The target is a nucleotidyltransferase from Bacteroidales. The site addressed here combines a hydrophobic helical surface with neighbouring strand and loop segments rich in acidic residues, and the binder is a nanobody.

Target sequence: MSERDSIIQHLIEALPAFPIKKAWLFGSYAEGTATKDSDVDLLVTYDNEENISLFTIGGIISNLSDIIGKAVDIVEEDCLLPFARKSVDATKILIYERST

Starting nanobody: QVQLQESGGGSVQAGGSLTLSCAASGYIFGYYRFGWFRQAPGKENEGVAAINLRTGFITYADSVKGRFTISRDNAKDTVYLRMNSLKPEDTAIYYCASKAISEDEFSSHIYWGQGTQVTVSS

Folding the sequences together gives this model.
């Protein structure tokens, strides 16, 4: 099992516990350019935006980083910067979507 | 570079009031989420108040509800924490934090200020 496949499997198992509606892997792990020092970059949408505080986000980042043993960064889909949007949309990998 | 600077800390007697300010600088994309946190001696960092600047949604820790108010001034890139009816238990170093996206990448981080001391004497 590749490091990327292992990371994706751990994320799929962990994400249901958080108030996340959709998550995509993007950045170096999605592009195939990751090194051992690379962060794991997630693009996310939330179940209910109005229930998400900075306390919530800090907790998600901390817990996911502990679970996968690598630094995790979260970018909210509607906050993705314009210059990055085309590149990210071309390479992102949907890894989680809440069914209900 | 994103930088956060707290001010307004100090010493006050129980029942008193203080207002903390958090000034943000640097180019601000994704500055939608701010929070105040505090750390008392020998205790873990705890969240105090948070605001989503895009939606206006505000969250308070139960221990401060009704006494503390978070607010903002977008024209000055400043978030405030007005603290009323202060108790000795509110004594801590107070930090502001924000989740922001750097100009040169699509990465996102939680940025922290350096802290301001609040001391409440009985």
């Amino acid at each position: 099992m590749s490091e990327r496949d292992s990371i994706i499997q751990h994320l799929i198992e962990a994400l249901p516990a958080f108030p996340i509606k959709k998550a995509w892997l993007f950045g170096s792990y999605a592009e195939g350019t990751a090194t051992k020092d690379s962060d794991v970059d997630l693009l996310v949408t939330y179940d209910n935006e109005e229930n998400i505080s900075l306390f919530t986000i800090g907790g998600i980042i901390s817990n996911l980083s502990d679970i996968i043993g690598k630094a995790v960064d979260i970018v909210e889909e509607d906050c993705l910067l314009p210059f990055a949007r085309k590149s990210v949309d071309a390479t992102k990998i949907l890894i989680y979507e809440r069914s209900t | 570079q994103v930088q956060l600077q707290e001010s307004g800390g100090g010493s006050v007697q129980a029942g008193g009031s203080l207002t903390l300010s958090c000034a943000a600088s640097g180019y601000i994309f994704g500055y939608y989420r701010f929070g105040w946190f505090r750390q008392a001696p020998g205790k873990e960092n705890e969240g105090v108040a948070a605001i989503n600047l895009r939606t206006g949604f505000i969250t308070y820790a139960d221990s401060v509800k009704g006494r503390f108010t978070i607010s903002r001034d977008n024209a000055k890139d400043t978030v405030y924490l007005r603290m009323n009816s202060l108790k000795p238990e509110d004594t801590a170093i107070y930090y502001c934090a924000s989740k922001a996206i750097s100009e040169d990448e699509f990465s996102s981080h939680i940025y922290w200020g350096q802290g301001t001391q609040v001391t409440v004497s009985s």

Residues are numbered sequentially along each chain, without an antibody scheme. All structures and outcomes described are computational predictions, and none has been tested experimentally.

In the starting complex, binder Phe37, Ala50, Thr59 and Ile110 cover the helical patch formed by target Leu54, Phe55 and Ile61. Binder Arg33, Arg54 and Lys99 make salt bridges among target Glu49, Asp73, Glu76 and Asp78. Each candidate carries one swap in the nanobody and is compared with the incumbent, the best design so far.

Applied to the starting design, Asn52Leu is predicted to disfavour binding strongly. Binder Asn52, in CDR2, only grazes target Glu49, yet with leucine there the nanobody cannot be placed reliably. A branched hydrocarbon may be a poor fit beside this polar loop, and the swap is dropped.

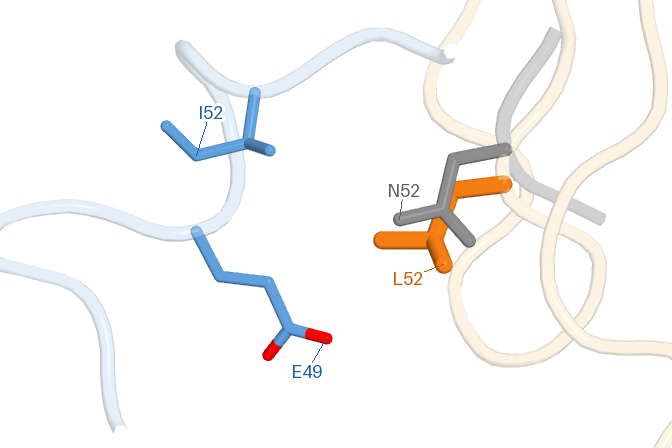
Asn52Leu beside target Glu49 and Ile52, with the old side chain in gray, the new in orange and target residues in blue. These views use one predicted model apiece and draw its polar contacts as dashes; the description keeps to bonds found in a majority of the models.

For the Glu105Met variant, modelled binding probably persists about unchanged. In CDR3, the original glutamate brushes target Leu81 and Phe83, whereas methionine rests against both, and binder Phe106 gains contact with target Ser87. Methionine suits these nonpolar neighbours, but the added packing brings no evident benefit, so the starting design stands.

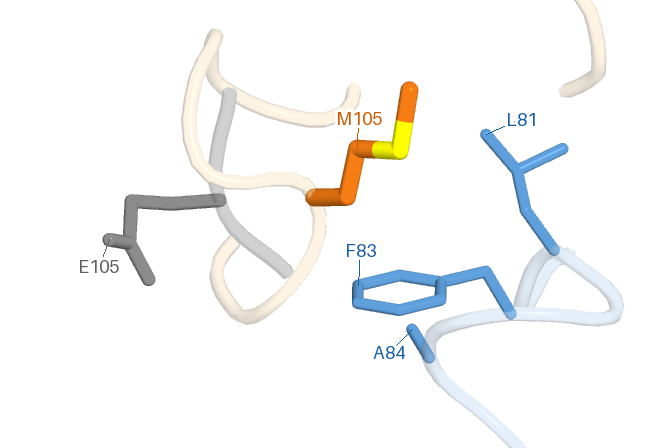
Glu105Met with target Leu81, Phe83 and Ala84.

It would seem that His109Lys leaves predicted affinity higher. Histidine at this CDR3 position scarcely reaches target Asp73, while lysine lies along it and forms salt bridges with both it and target Asp39. A flexible, dependably positive side chain plausibly complements this acidic pair better than a mostly neutral ring. The candidate becomes the incumbent.

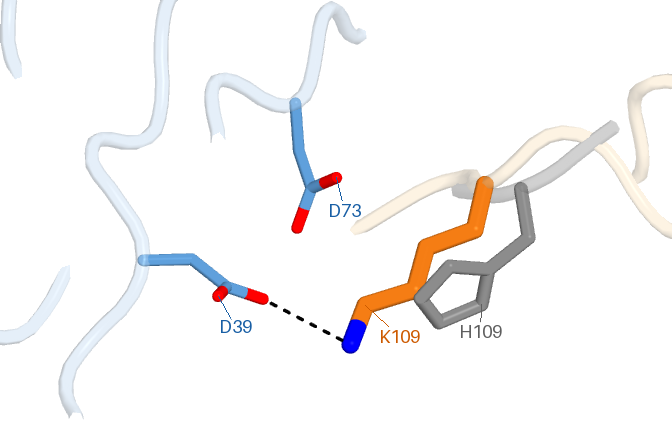
His109Lys with target Asp39 and Asp73.

Ser108His likely makes a better binder than the incumbent, according to the prediction. The CDR3 serine lightly touches target Asp73, Ile74 and Val75, and histidine settles against Val75. The larger ring may cover this strand more effectively, although binder Ile101 loses its packing with target Cys79. His108 is carried forward alongside Lys109.

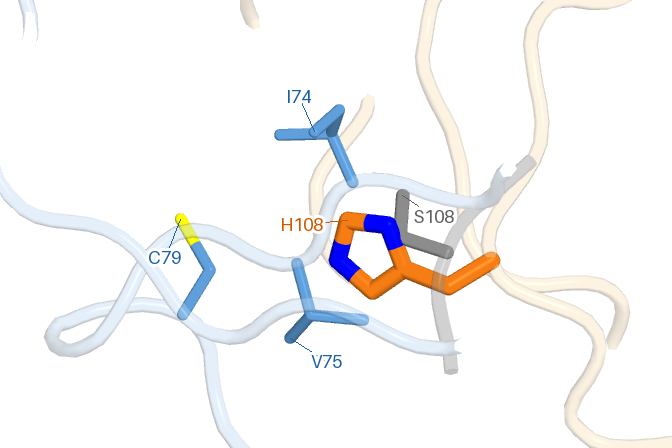
Ser108His with target Ile74, Val75 and Cys79.

Applied to the new incumbent, Ala97Arg is expected to disfavour binding heavily. Alanine at the base of CDR3 lies just within reach of target Leu54, and the arginine variant yields no trustworthy complex. There is presumably little room for a long, charged side chain beside this hydrophobic patch, and alanine stays.

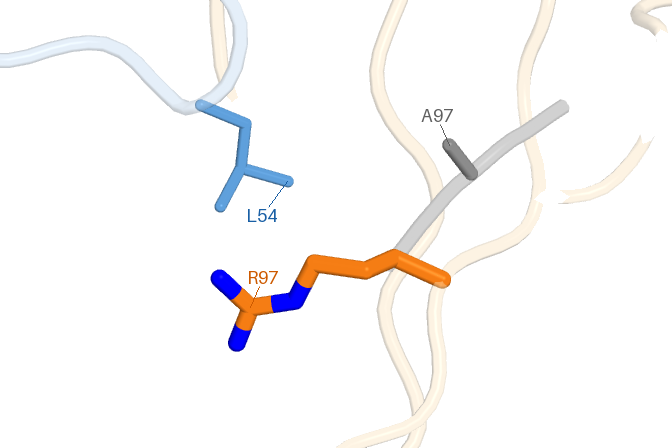
Ala97Arg with target Leu54.

For the Arg33Trp variant, predicted binding deteriorates sharply. Binder Arg33, in CDR1, forms salt bridges with target Glu49 and Glu76, hydrogen-bonds to the backbone of target Ile52, and lies against Ile52 and Ile57. Tryptophan gives no dependable arrangement from which to read new contacts. Its broad, rigid indole may be unable to fit this space while satisfying the polar groups around it, and the swap is discarded.

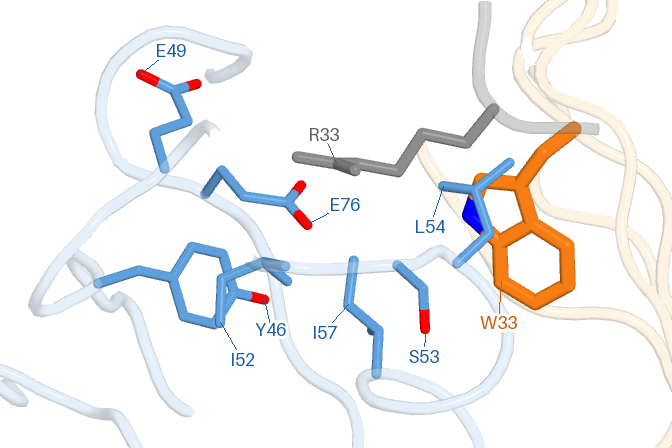
Arg33Trp among target Glu49, Ile52, Leu54, Ile57 and Glu76.

Ser98Asp appears to leave computed affinity far lower. Either residue at this CDR3 position makes only marginal contact with target Leu54, and binder His108 even gains packing with target Cys79, so the contacts do not explain the loss. One possibility is the cost of bringing a carboxylate near a hydrophobic patch within an acidic site. Serine is retained.

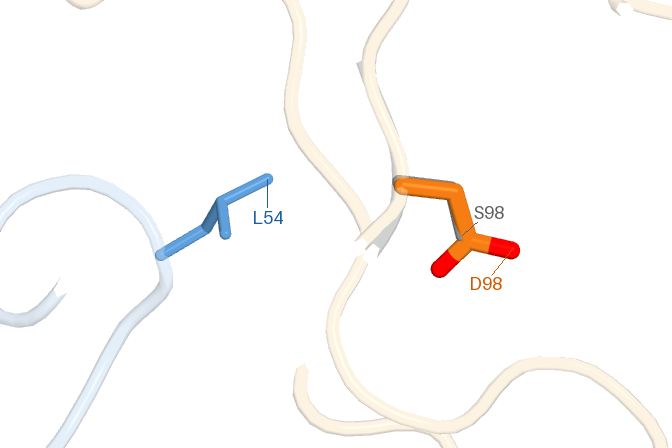
Ser98Asp with target Leu54.

With Ala50Leu, the nanobody is predicted to be a much poorer binder than the incumbent. The CDR2 alanine sits against target Phe55, whereas the leucine variant finds no convincing binding position. A methyl group seems to fill the available space already, so extra bulk could push the surfaces apart. The swap is not kept.

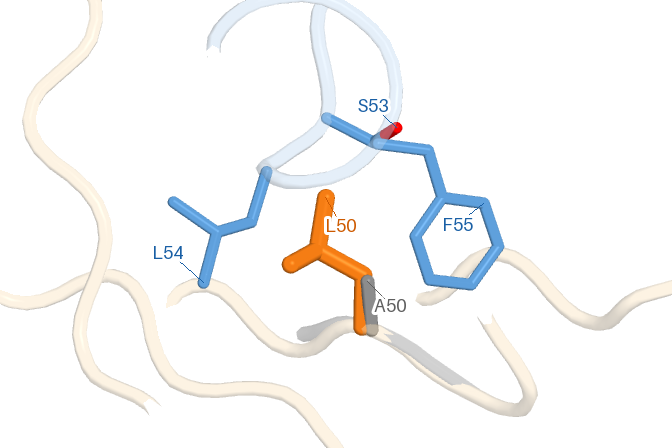
Ala50Leu, with the variant laid onto the earlier design's pose, near target Ser53, Leu54 and Phe55.

Introduced into the incumbent, Ile110Tyr strongly disfavours modelled binding. Binder Ile110, in CDR3, nestles against target Leu54 and Ile61, a natural pairing of aliphatic side chains. With tyrosine, the geometry of the complex becomes uncertain, perhaps because a long ring with a polar tip cannot fit against the helix. Isoleucine remains.

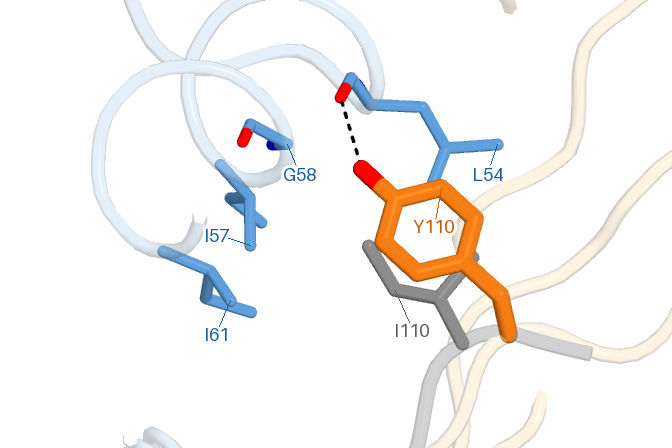
Ile110Tyr with target Leu54, Ile57, Gly58 and Ile61.

For the Phe29Leu variant, binding is expected to stay much the same. The CDR1 phenylalanine has no consistent partner on the target, while leucine meets target Leu81 and binder His108 picks up target Cys79. These contacts apparently add little, and the incumbent is unchanged.

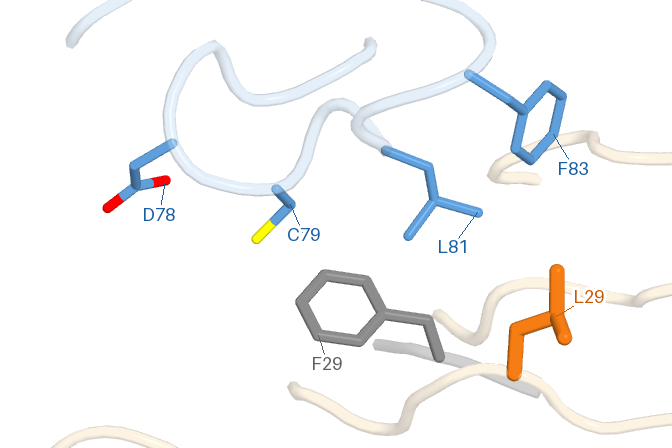
Phe29Leu with target Asp78, Cys79, Leu81 and Phe83.

It would seem that Ile110Val leaves predicted affinity much lower. Valine is just one carbon smaller, but isoleucine's packing against target Leu54 and Ile61 dwindles to a light touch, and binder Lys109 loses its salt bridge with target Asp39. Together with the tyrosine result, this suggests that the position needs a close match in size and shape. Isoleucine is again retained.

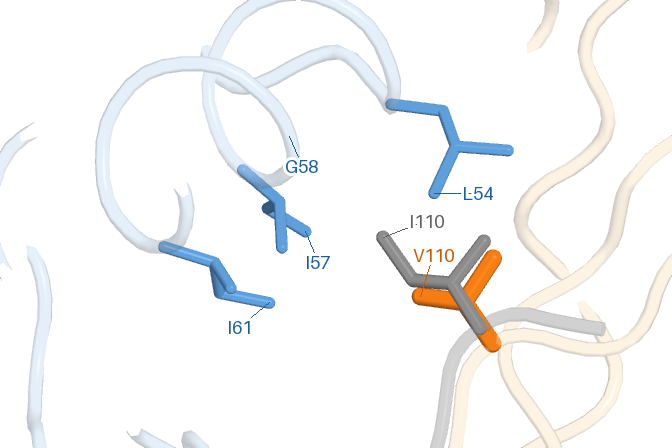
Ile110Val with target Leu54, Ile57, Gly58 and Ile61.

Ala97Trp gives what is computed to be a far poorer binder than the incumbent. Alanine's slight contact with target Leu54 gives way to a complex that cannot be modelled with confidence. Since charged arginine and aromatic tryptophan fare alike, bulk is the likeliest shared problem, and the small residue stays.

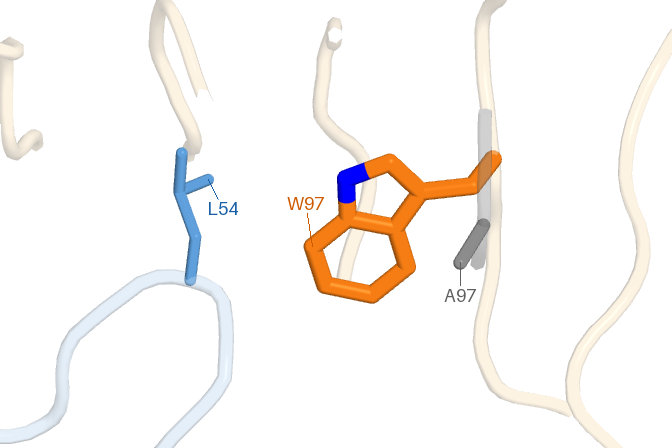
Ala97Trp with target Leu54.

Applied to the incumbent, Arg33Tyr is predicted to favour binding. Tyrosine gives up arginine's salt bridges to target Glu49 and Glu76 and its hydrogen bond to the target Ile52 backbone. It instead hydrogen-bonds to Glu49, keeps the packing with target Ile52 and Ile57, and extends it to target Leu54 and Glu76. Nearby, binder Asn52 gains hydrogen bonds to the backbone of target Glu49 and Ile52, and binder Thr55 comes against Glu49. A single ring with a hydroxyl seems to serve this partly nonpolar, partly acidic surface in a way that the larger tryptophan cannot. Tyr33 joins His108 and Lys109 in the incumbent.

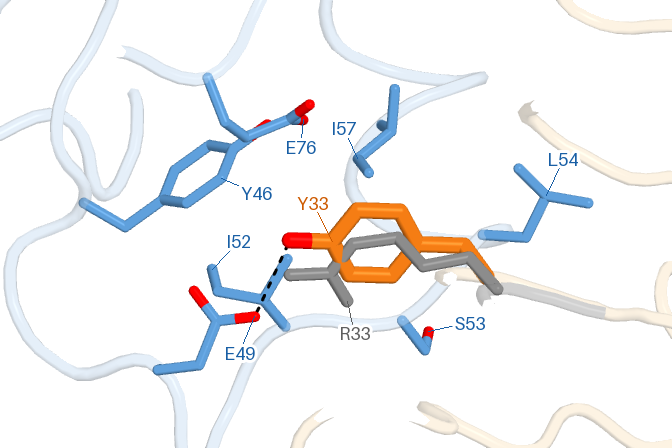
Arg33Tyr among target Glu49, Ile52, Leu54, Ile57 and Glu76.

For the Phe29Tyr variant, modelled binding probably deteriorates. Tyrosine reaches target Leu81, where phenylalanine makes no lasting contact. Leucine makes the same contact without penalty, so this packing does not account for the decline; the added hydroxyl might instead disturb CDR1. Phenylalanine is kept.

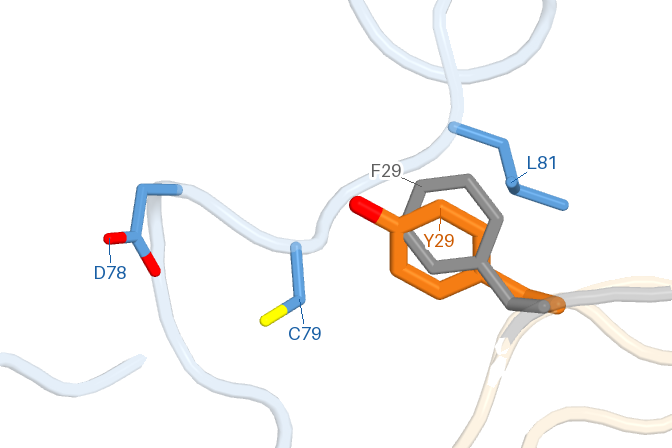
Phe29Tyr with target Asp78, Cys79 and Leu81.

Asp104Gly appears to leave expected affinity lower. Neither residue engages the target steadily, so the contacts offer no explanation. Glycine may loosen CDR3 and make its bound conformation more costly to adopt. The aspartate remains.

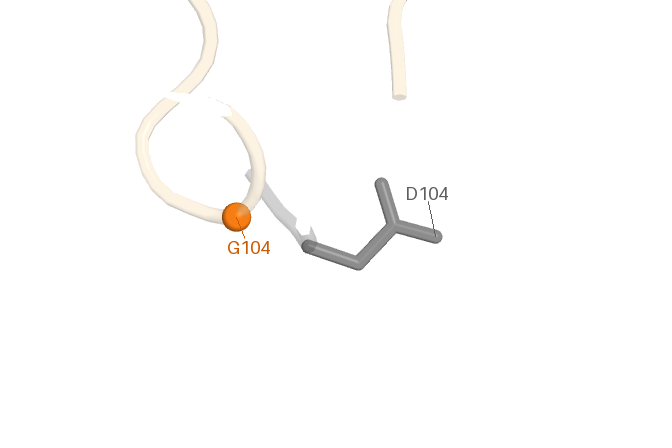
Asp104Gly, with no target residue close enough to be drawn.

Ala50Leu, now in the Tyr33 background, is again predicted to give a much poorer binder than the incumbent. Alanine still rests on target Phe55, and leucine again leaves the nanobody without a reliable placement. The apparent shortage of room thus persists, and the swap is set aside.

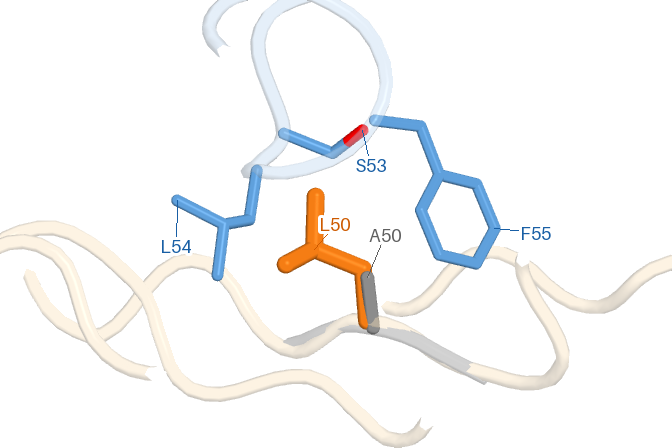
Ala50Leu, with the variant laid onto the earlier design's pose, beside target Ser53, Leu54 and Phe55.

Made in the incumbent, Glu105Arg disfavours computed binding. Neither side chain holds a stable target contact in this background, but binder Phe106 loses its packing with target Leu81 while binder Ile101 regains target Cys79. Given that methionine is tolerated here, arginine may shift the loop unfavourably while adding a charge that finds no partner. Glutamate is retained.

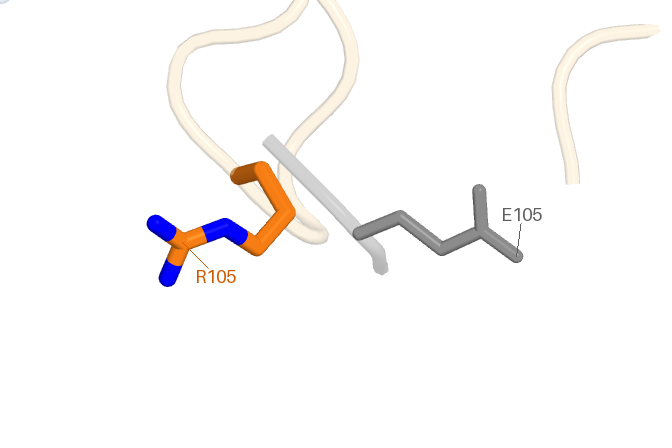
Glu105Arg, with the old binder laid onto the new pose and no target residue close enough to be drawn.

The best design overall combines Arg33Tyr, Ser108His and His109Lys. It is predicted to bind far better than the starting nanobody, although confidence in its modelled interface is only moderate.

Final nanobody: QVQLQESGGGSVQAGGSLTLSCAASGYIFGYYYFGWFRQAPGKENEGVAAINLRTGFITYADSVKGRFTISRDNAKDTVYLRMNSLKPEDTAIYYCASKAISEDEFSHKIYWGQGTQVTVSS

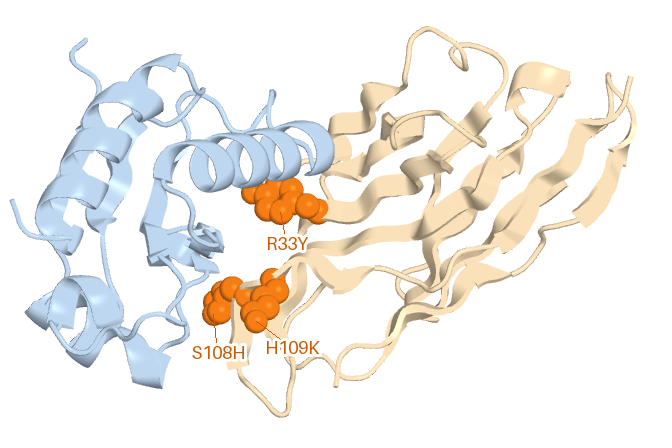
The whole final complex, with the target in pale blue, the binder in pale orange and the side chains changed by Arg33Tyr, Ser108His and His109Lys as orange spheres.

Taken together, the predictions favour a binder that fits closely over the target's hydrophobic helix. Binder Phe37, Ala50 and Thr59 meet target Phe55, and isoleucine at binder position 110 spans target Leu54 and Ile61. Where this patch borders the acidic residues, tyrosine is preferred at binder position 33, supplying both packing and a hydrogen bond, while binder Asn52 bonds to the target backbone. Binder Phe57 lies along the target loop from Glu50 to Ser53, binder His108 covers target Val75, and binder Ile101 and Phe106 gather around target Leu81.

Positive charge appears useful where it can reach a carboxylate, as binder Arg54 does with target Glu49 and Asp78, and binder Lys99 with target Glu76. Lysine is also favoured at binder position 109, though its salt bridges to target Asp39 and Asp73 are not among the final model's contacts. In the binder, the predictions argue against bulk at positions 50 and 97, tryptophan at 33, leucine at 52, and either valine or tyrosine at 110. They also disfavour aspartate at 98, glycine at 104, arginine at 105 and tyrosine at 29, so a position with little direct contact cannot be assumed free to vary.